The target is the nucleoid-associated protein DEG43_13155 from Actinomycetota, and the sequence used here may represent a single domain of it.

Target sequence: MNLGSILGAAQDMQAKVVESQQRLAAATVQGQSGGGAVQIDVNGGFQFQRVKIDPSVIDANDPEMLEDLILAALHDCSAQVEAAQSRENPVGGLDLGGLGGLGGLFGG

The binder is a nanobody (VHH) with this starting sequence: EVQLVESGGGLVQAGGSLRLSCAASGSVSRRSLIGWYRQAPGKQRVVVASISYKGSTIYSNSVKGRFTISRDNAKNTVYLQMNSLKPEDTAVYYCWLQDPTAREYWGQGTQVTVSS

Here is the predicted structure of the unmutated complex.
């Protein structure tokens, strides 16, 4: 077994993971709810960047509507981020990121 | 599981009216938002109107003053009264429901055609 080959392969893999994380951080996706009434921008690393709320959904007599719309937009954000992450890992969409393993594995 | 069944589409002259119905069945949450999207030929599906369980309404700018959404909570049915119809309202209209966990449900669509 060639130790230099094994070390080189590990270094190449680490570099590819770092490059993938950088592309994900630069990629912005958007979650929505209520037909666009709530829009939340997030990058491929789950860093939230912007919230836009259409004033028409702000009703002091029905605060649960806005709460539900925000929650739904956040769920949609998760789906969009997971889709972006799957494009960076075409090997069948492994669930490594779903448990926070990327952050724990590489100190992210 | 939620099912949505639309009815009421058809052909109408410009300036006319139609009323769409959407019957929702299954595990419909009282916190769900129900409404209508439409998809014109060659275009993306866009929101038209939606209504909360408490009756709060949201309308797109293109239909304000012409369309009215309402709901009958006892029947789990949502209605879209479409007045002063224009040829640009021609589209497939989809009933849509979004529950509090962001799960979305769609009906099969009903064609609305407005002739000039």
């Amino acid at each position: 077994m060639n130790l230099g080959s094994i070390l080189g392969a590990a270094q190449d893999m680490q570099a590819k993971v770092v490059e993938s994380q950088q592309r994900l951080a630069a990629a912005t996706v958007q979650g929505q709810s209520g037909g666009g009434a709530v829009q939340i921008d997030v990058n491929g690393g789950f860093q939230f960047q912007r919230v836009k709320i259409d004033p028409s959904v702000i009703d002091a007599n029905d605060p649960e509507m806005l709460e539900d719309l925000i929650l739904a937009a956040l769920h949609d954000c998760s789906a969009q981020v997971e889709a972006a992450q799957s494009r960076e890992n075409p090997v069948g969409g492994l669930d490594l990121g779903g448990l926070g393993g990327l952050g724990g594995l590489f100190g992210g | 599981e939620v099912q949505l069944v639309e009815s009421g589409g058809g052909l109408v002259q410009a300036g006319g009216s139609l009323r769409l119905s959407c019957a929702a069945s299954g595990s419909v949450s009282r916190r769900s938002l129900i409404g209508w999207y439409r998809q014109a030929p060659g275009k993306q599906r866009v929101v038209v109107a939606s209504i909360s369980y408490k009756g709060s309404t949201i309308y797109s700018n293109s239909v304000k003053g012409r369309f009215t959404i309402s709901r009958d909570n006892a029947k789990n049915t949502v209605y879209l009264q479409m007045n002063s119809l224009k040829p640009e309202d021609t589209a497939v209209y989809y009933c849509w429901l979004q529950d509090p966990t962001a799960r979305e449900y769609w009906g099969q669509g009903t064609q609305v055609t407005v002739s000039s």

Residues are numbered sequentially along each chain, not by an antibody scheme. The site on the target comprises helical residues (S56, V57, M65, D68, L69, L71, A72, H75 and D76), strand residues (Q32, S33 and A37) and loop residues (G34, G35, D59, N61 and D62). All structures and effects on binding described here are computed predictions, not laboratory measurements. Each candidate adds one mutation to the current lead and is compared with it. The first lead is the starting design, which cannot be placed reliably on the target.

The first candidate carries S32→A in CDR1, where the uncertain starting complex leaves the serine's contacts unknown. This mutation is predicted to favor binding to the target, and the candidate becomes the current lead. The nanobody now adopts a defined position, although its A32 makes no consistent contact with the target. The benefit of removing the hydroxyl may therefore be indirect, perhaps arising from the conformation of the loop.

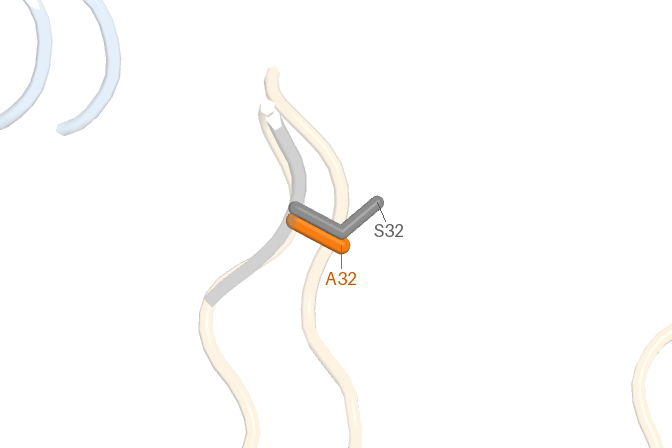
Binder mutation S32→A, with the old side chain in gray and the new one in orange; target residues, blue in close-ups, are too distant to appear here. These views use one predicted model apiece and draw its polar contacts as dashes; the description keeps to bonds found in a majority of the models.

A102→T alters a CDR3 alanine that rests against target A72. As a result of this mutation, some predicted affinity is lost, and alanine is retained. The complex is no longer well defined. A close fit between two alanines plausibly leaves too little room for the branched, more polar threonine.

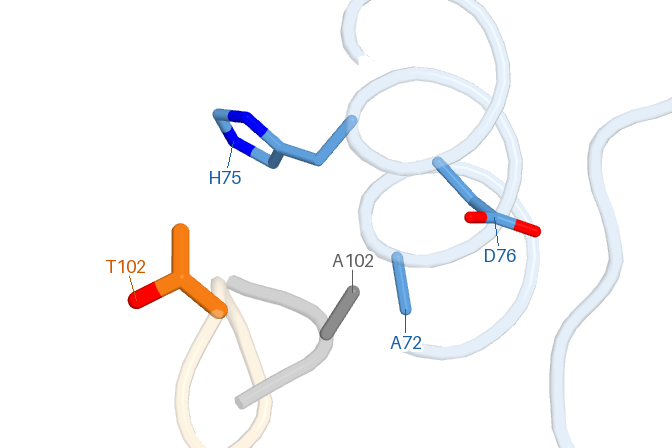
Binder mutation A102→T, overlaid on the earlier design's pose, with target A72, H75 and D76.

In CDR2, S52→N replaces a serine that hydrogen-bonds to target D62 and lies against target M65. The mutation makes modelled binding weaker and is set aside. No reliable arrangement emerges for this candidate. Asparagine can also donate a hydrogen bond, but its longer side chain probably misses the spacing that suits the hydroxyl.

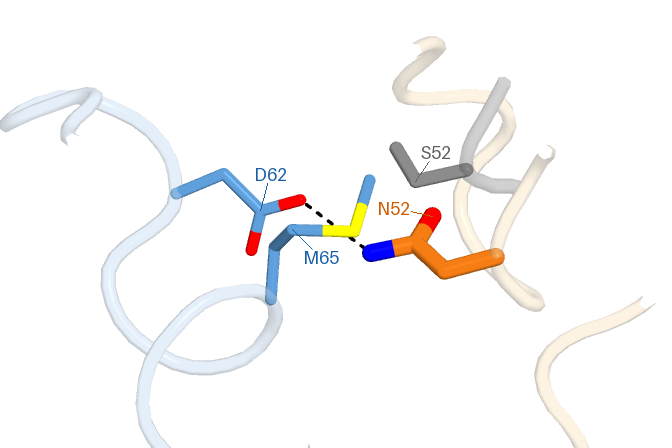
Binder mutation S52→N beside target D62 and M65.

W96→S removes the binder's aromatic ring from its place over target G34. If this mutation were made, binding would probably be compromised, so tryptophan stays. With serine, the nanobody's placement becomes uncertain. Glycine leaves its backbone accessible to a broad, flat partner, and serine is presumably too small to cover that surface.

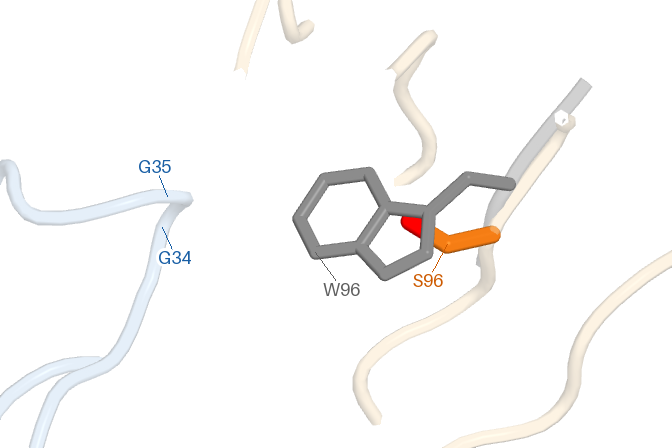
Binder mutation W96→S with target G34 and G35.

S56→V changes a CDR2 serine that hydrogen-bonds to target D59 and D62 and touches target M65. The mutation is predicted to disfavor binding strongly and is not kept. The candidate has no dependable binding geometry. Valine lacks the hydroxyl and would set a branched hydrocarbon beside the carboxylates, which likely costs both hydrogen bonding and fit.

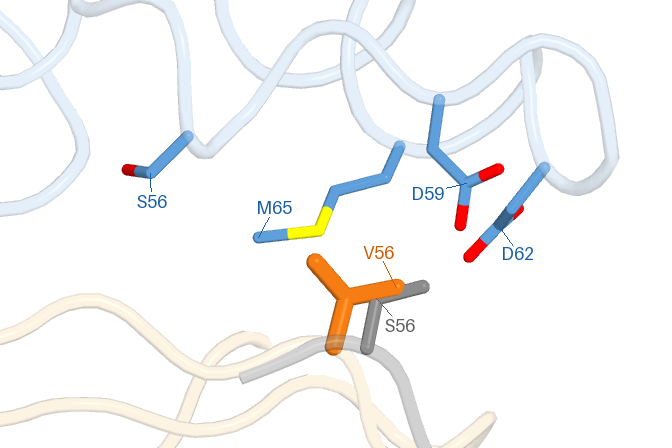
Binder mutation S56→V with the target's own S56, D59, D62 and M65.

In CDR3, Q98→V replaces a glutamine that contacts target S33 and hydrogen-bonds to the backbone of target G34. As a result, predicted affinity is neither appreciably gained nor lost, and the current lead stands. The nanobody shifts, bringing V98 against target D68 and A72. Binder R31 gives up its packing and salt bridge with target D68 for a salt bridge with target E64, binder L33 meets target M65, and binder Y37 takes over from V47 against target G35. The new contacts appear roughly to compensate for the old.

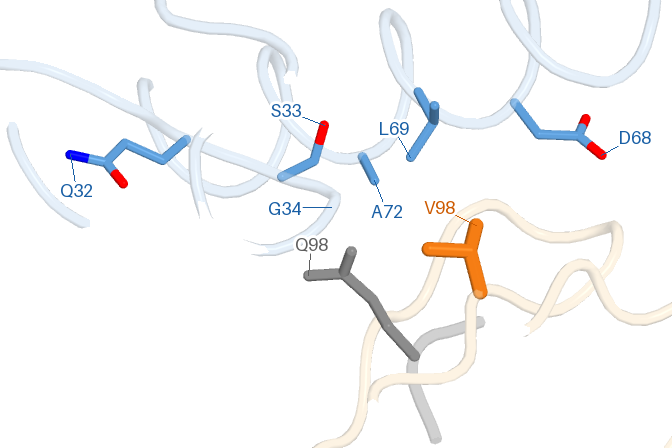
Binder mutation Q98→V among target Q32, S33, G34, D68, L69 and A72.

P100→G affects a CDR3 proline that sits against target D68 and shares a backbone hydrogen bond with target A72. It makes computed binding weaker, and proline remains. The glycine variant cannot be positioned with confidence. Losing the ring removes packing surface and probably loosens a loop that proline holds in a suitable shape.

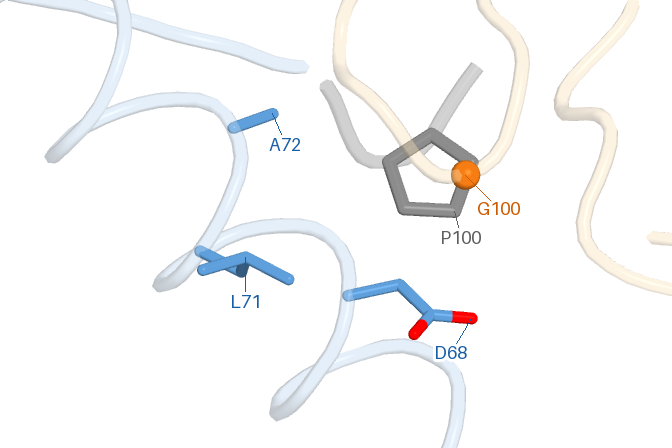
Binder mutation P100→G, superimposed on the earlier design's pose, with target D68, L71 and A72.

S29→F introduces an aromatic ring at a CDR1 position with no persistent target contact. If it were made, binding would be expected to suffer greatly, so it is discarded. The model no longer settles on a clear complex. Direct contacts do not explain this result, although the bulky ring might disturb the conformation of CDR1.

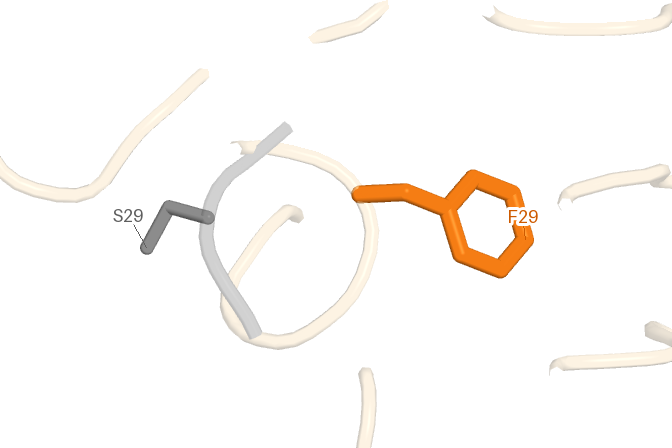
Binder mutation S29→F, overlaid on the earlier design's pose, with no target residue near enough to be drawn.

D99→E lengthens an acidic CDR3 side chain that only grazes target A72. This mutation disfavors binding in the prediction, and the current lead is unchanged. The bound orientation becomes doubtful. So slight an original contact explains little, but extending the negative charge may be unwelcome near an acidic target helix.

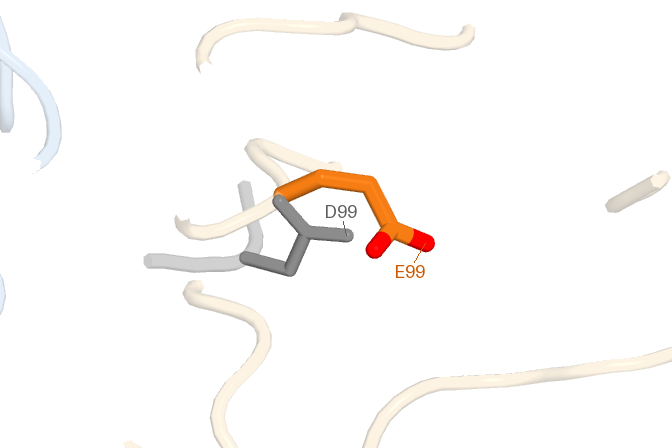
Binder mutation D99→E, with no target residue within drawing distance.

S56→N places an amide where the binder's serine hydrogen-bonds to target D59 and D62 and contacts target M65. As a result, much of the predicted affinity is lost, and serine is kept. No trustworthy complex is obtained. Since polar asparagine fares as poorly as valine, the position seems to require the small size and particular hydroxyl geometry of serine.

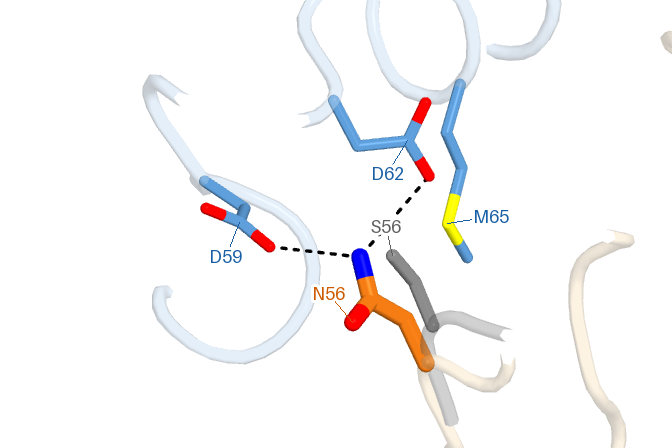
Binder mutation S56→N facing target D59, D62 and M65.

Q98→E substitutes a carboxylate for the amide of the binder glutamine that touches target S33 and bonds to the backbone of target G34. It makes predicted binding much stronger, and this candidate, which also carries A32, becomes the current lead. E98 preserves both interactions. Elsewhere, binder K54 gains a hydrogen bond to the backbone of target N61, while binder T101 and A102 reach target H75 and D76, respectively. Glutamate has the same reach as glutamine and may accept a stronger hydrogen bond from the backbone NH, seating the wider interface more closely.

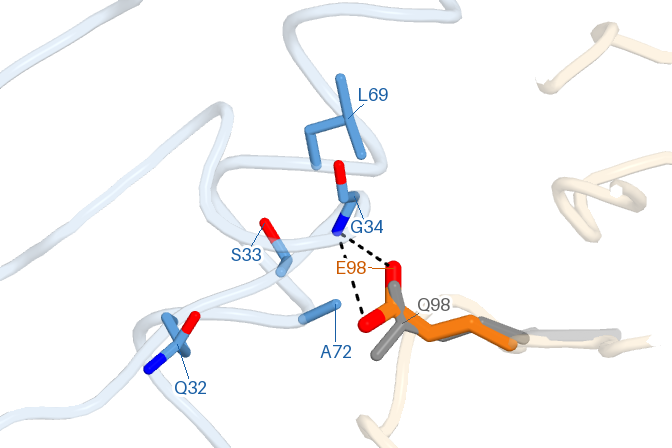
Binder mutation Q98→E with target Q32, S33, G34, L69 and A72.

In CDR2, I58→N replaces an isoleucine that leans on target V57. If this mutation were made, binding would probably be impaired, and it is not carried forward. N58 still touches target V57 and adds a hydrogen bond to target S56. That bond apparently does not repay the loss of a good hydrophobic match with the valine.

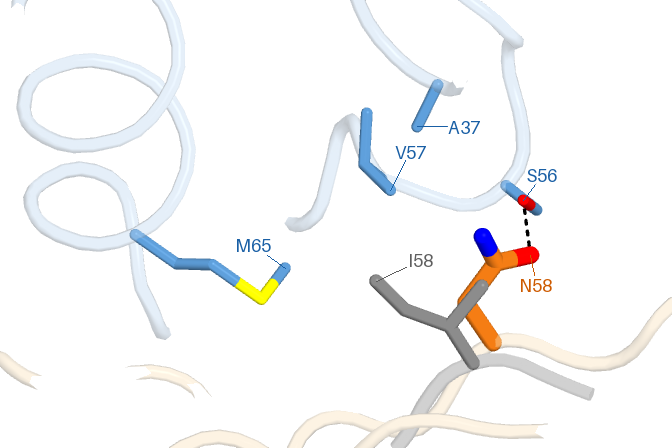
Binder mutation I58→N near target A37, S56, V57 and M65.

T101→Q lengthens the CDR3 residue lying against target H75. It has an essentially neutral influence on modelled binding, so threonine stays. Q101 only brushes target L71 and H75, and binder P100 loses its packing against target L71. These contacts therefore seem to contribute little.

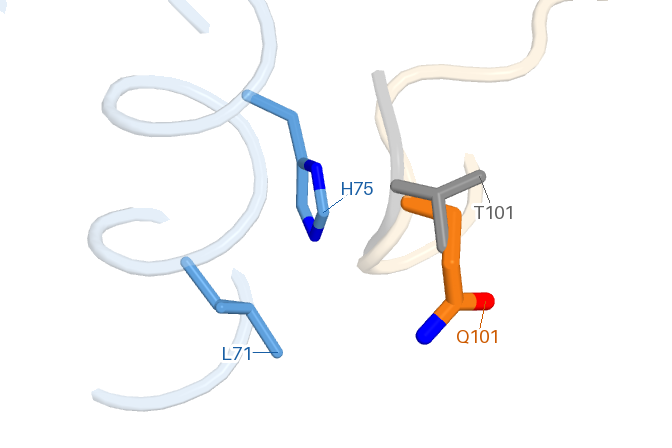
Binder mutation T101→Q beside target L71 and H75.

E98→D shortens the binder side chain that engages target S33 and the backbone of target G34. As a result, a large amount of computed affinity is lost, and glutamate is retained. The nanobody no longer has a well-determined position. Because the charge is unchanged, the likely cause is reach: aspartate may hold its carboxylate in the interface without a partner, a penalty that uncharged valine would not pay.

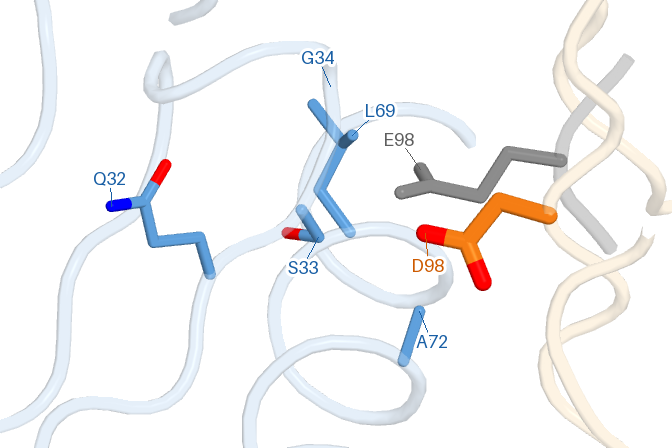
Binder mutation E98→D with target Q32, S33, G34, L69 and A72.

L33→M exchanges a CDR1 leucine in marginal contact with target G34, M65 and L69. The mutation makes predicted binding weaker and is dropped. M33 does settle against target M65, so the contacts alone do not account for the loss. The branched leucine may support the surrounding loops better than flexible methionine.

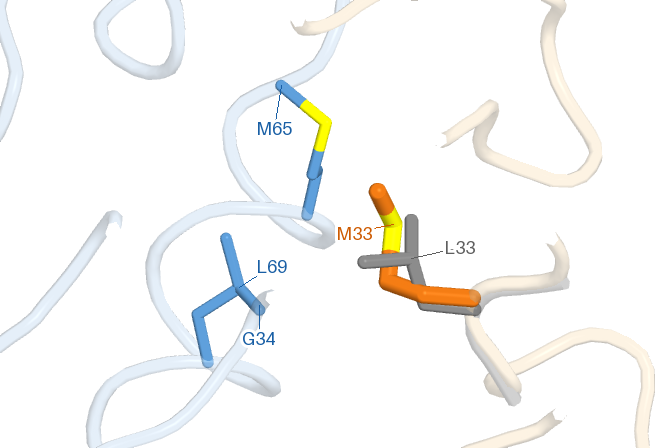
Binder mutation L33→M near target G34, M65 and L69.

S56→E replaces the binder serine that hydrogen-bonds to target D59 and D62 and nestles against target D62 and M65. If it were made, binding would be expected to be severely compromised, so the current lead stands. The resulting complex is unresolved. Repulsion from the aspartates probably adds to the problem shared with valine and asparagine, namely a larger group in place of a well-fitted hydroxyl.

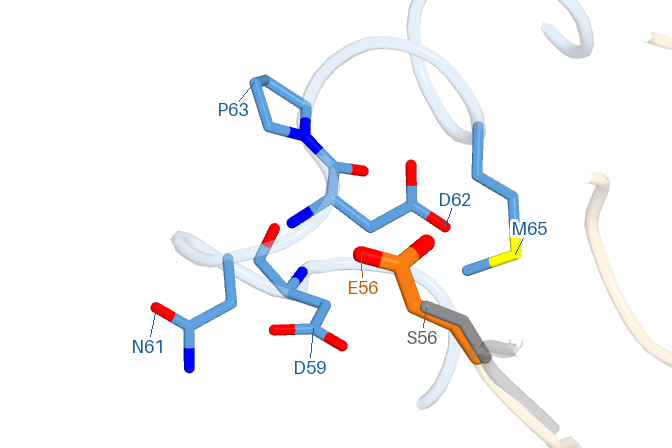
Binder mutation S56→E, laid over the earlier design's pose, with target D59, N61, D62, P63 and M65.

D99→L puts a hydrophobic side chain in place of the CDR3 aspartate that skims target A72. The mutation is predicted to favor binding, and the candidate becomes the current lead. L99 likewise makes only glancing contact with target A72, while binder P100, T101 and A102 lose their packing against target L71, H75 and D76, respectively. The contacts do not explain the gain. Removing a negative charge near the acidic helix is a possible reason, consistent with the poorer prediction for glutamate here.

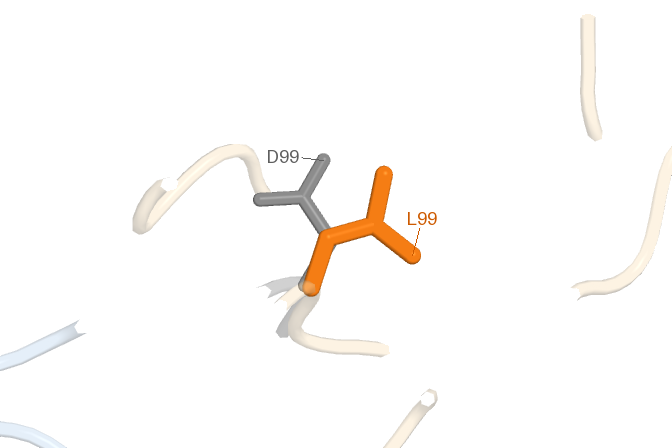
Binder mutation D99→L, with no target residue close enough to be shown.

The best design overall thus combines S32→A, Q98→E and D99→L. It is predicted to bind far better than the starting nanobody, and its interface is modelled with confidence.

Final sequence: EVQLVESGGGLVQAGGSLRLSCAASGSVSRRALIGWYRQAPGKQRVVVASISYKGSTIYSNSVKGRFTISRDNAKNTVYLQMNSLKPEDTAVYYCWLELPTAREYWGQGTQVTVSS

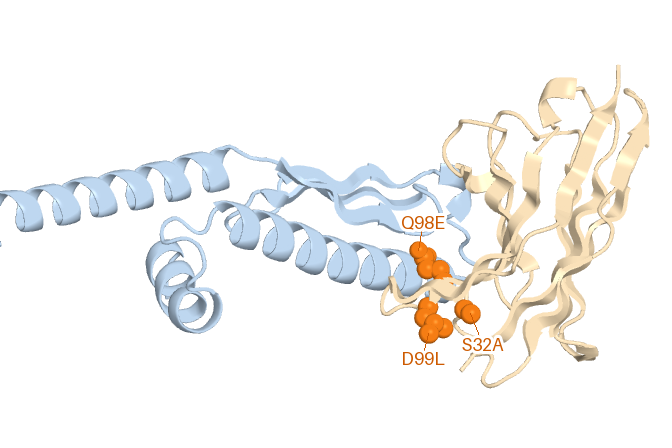
The whole final complex, with the target in pale blue, the binder in pale orange and the side chains that differ from the start as orange spheres.

Taken together, the predictions favor a binder that engages both the target's glycine-rich loop and its acidic loop and helix. At the glycine-rich loop, they favor a broad aromatic ring at binder position 96 and a glutamate at 98, long enough to reach the backbone of target G34. At target D59, D62 and M65, they favor small serines at binder positions 52 and especially 56, with hydrophobic I58 nearby against target V57. Along the helix, they favor a rigid P100 and a compact A102 in the binder, facing target D68 and A72. Binder R31 forms a salt bridge with target D68, and binder V47 and K54 contact target G35 and D62, respectively, although these three positions remain untested.

Where direct contact is slight or absent, the preferred binder residues are alanine at 32, leucine at 33 and 99, and serine over phenylalanine at 29, while 101 accepts threonine or glutamine. The predictions argue against enlarging binder residues 52, 56 or 102, removing the rings at 96 or 100, shortening the acid at 98, keeping an acid at 99, and trading the hydrophobic side chain at 58 for an extra hydrogen bond.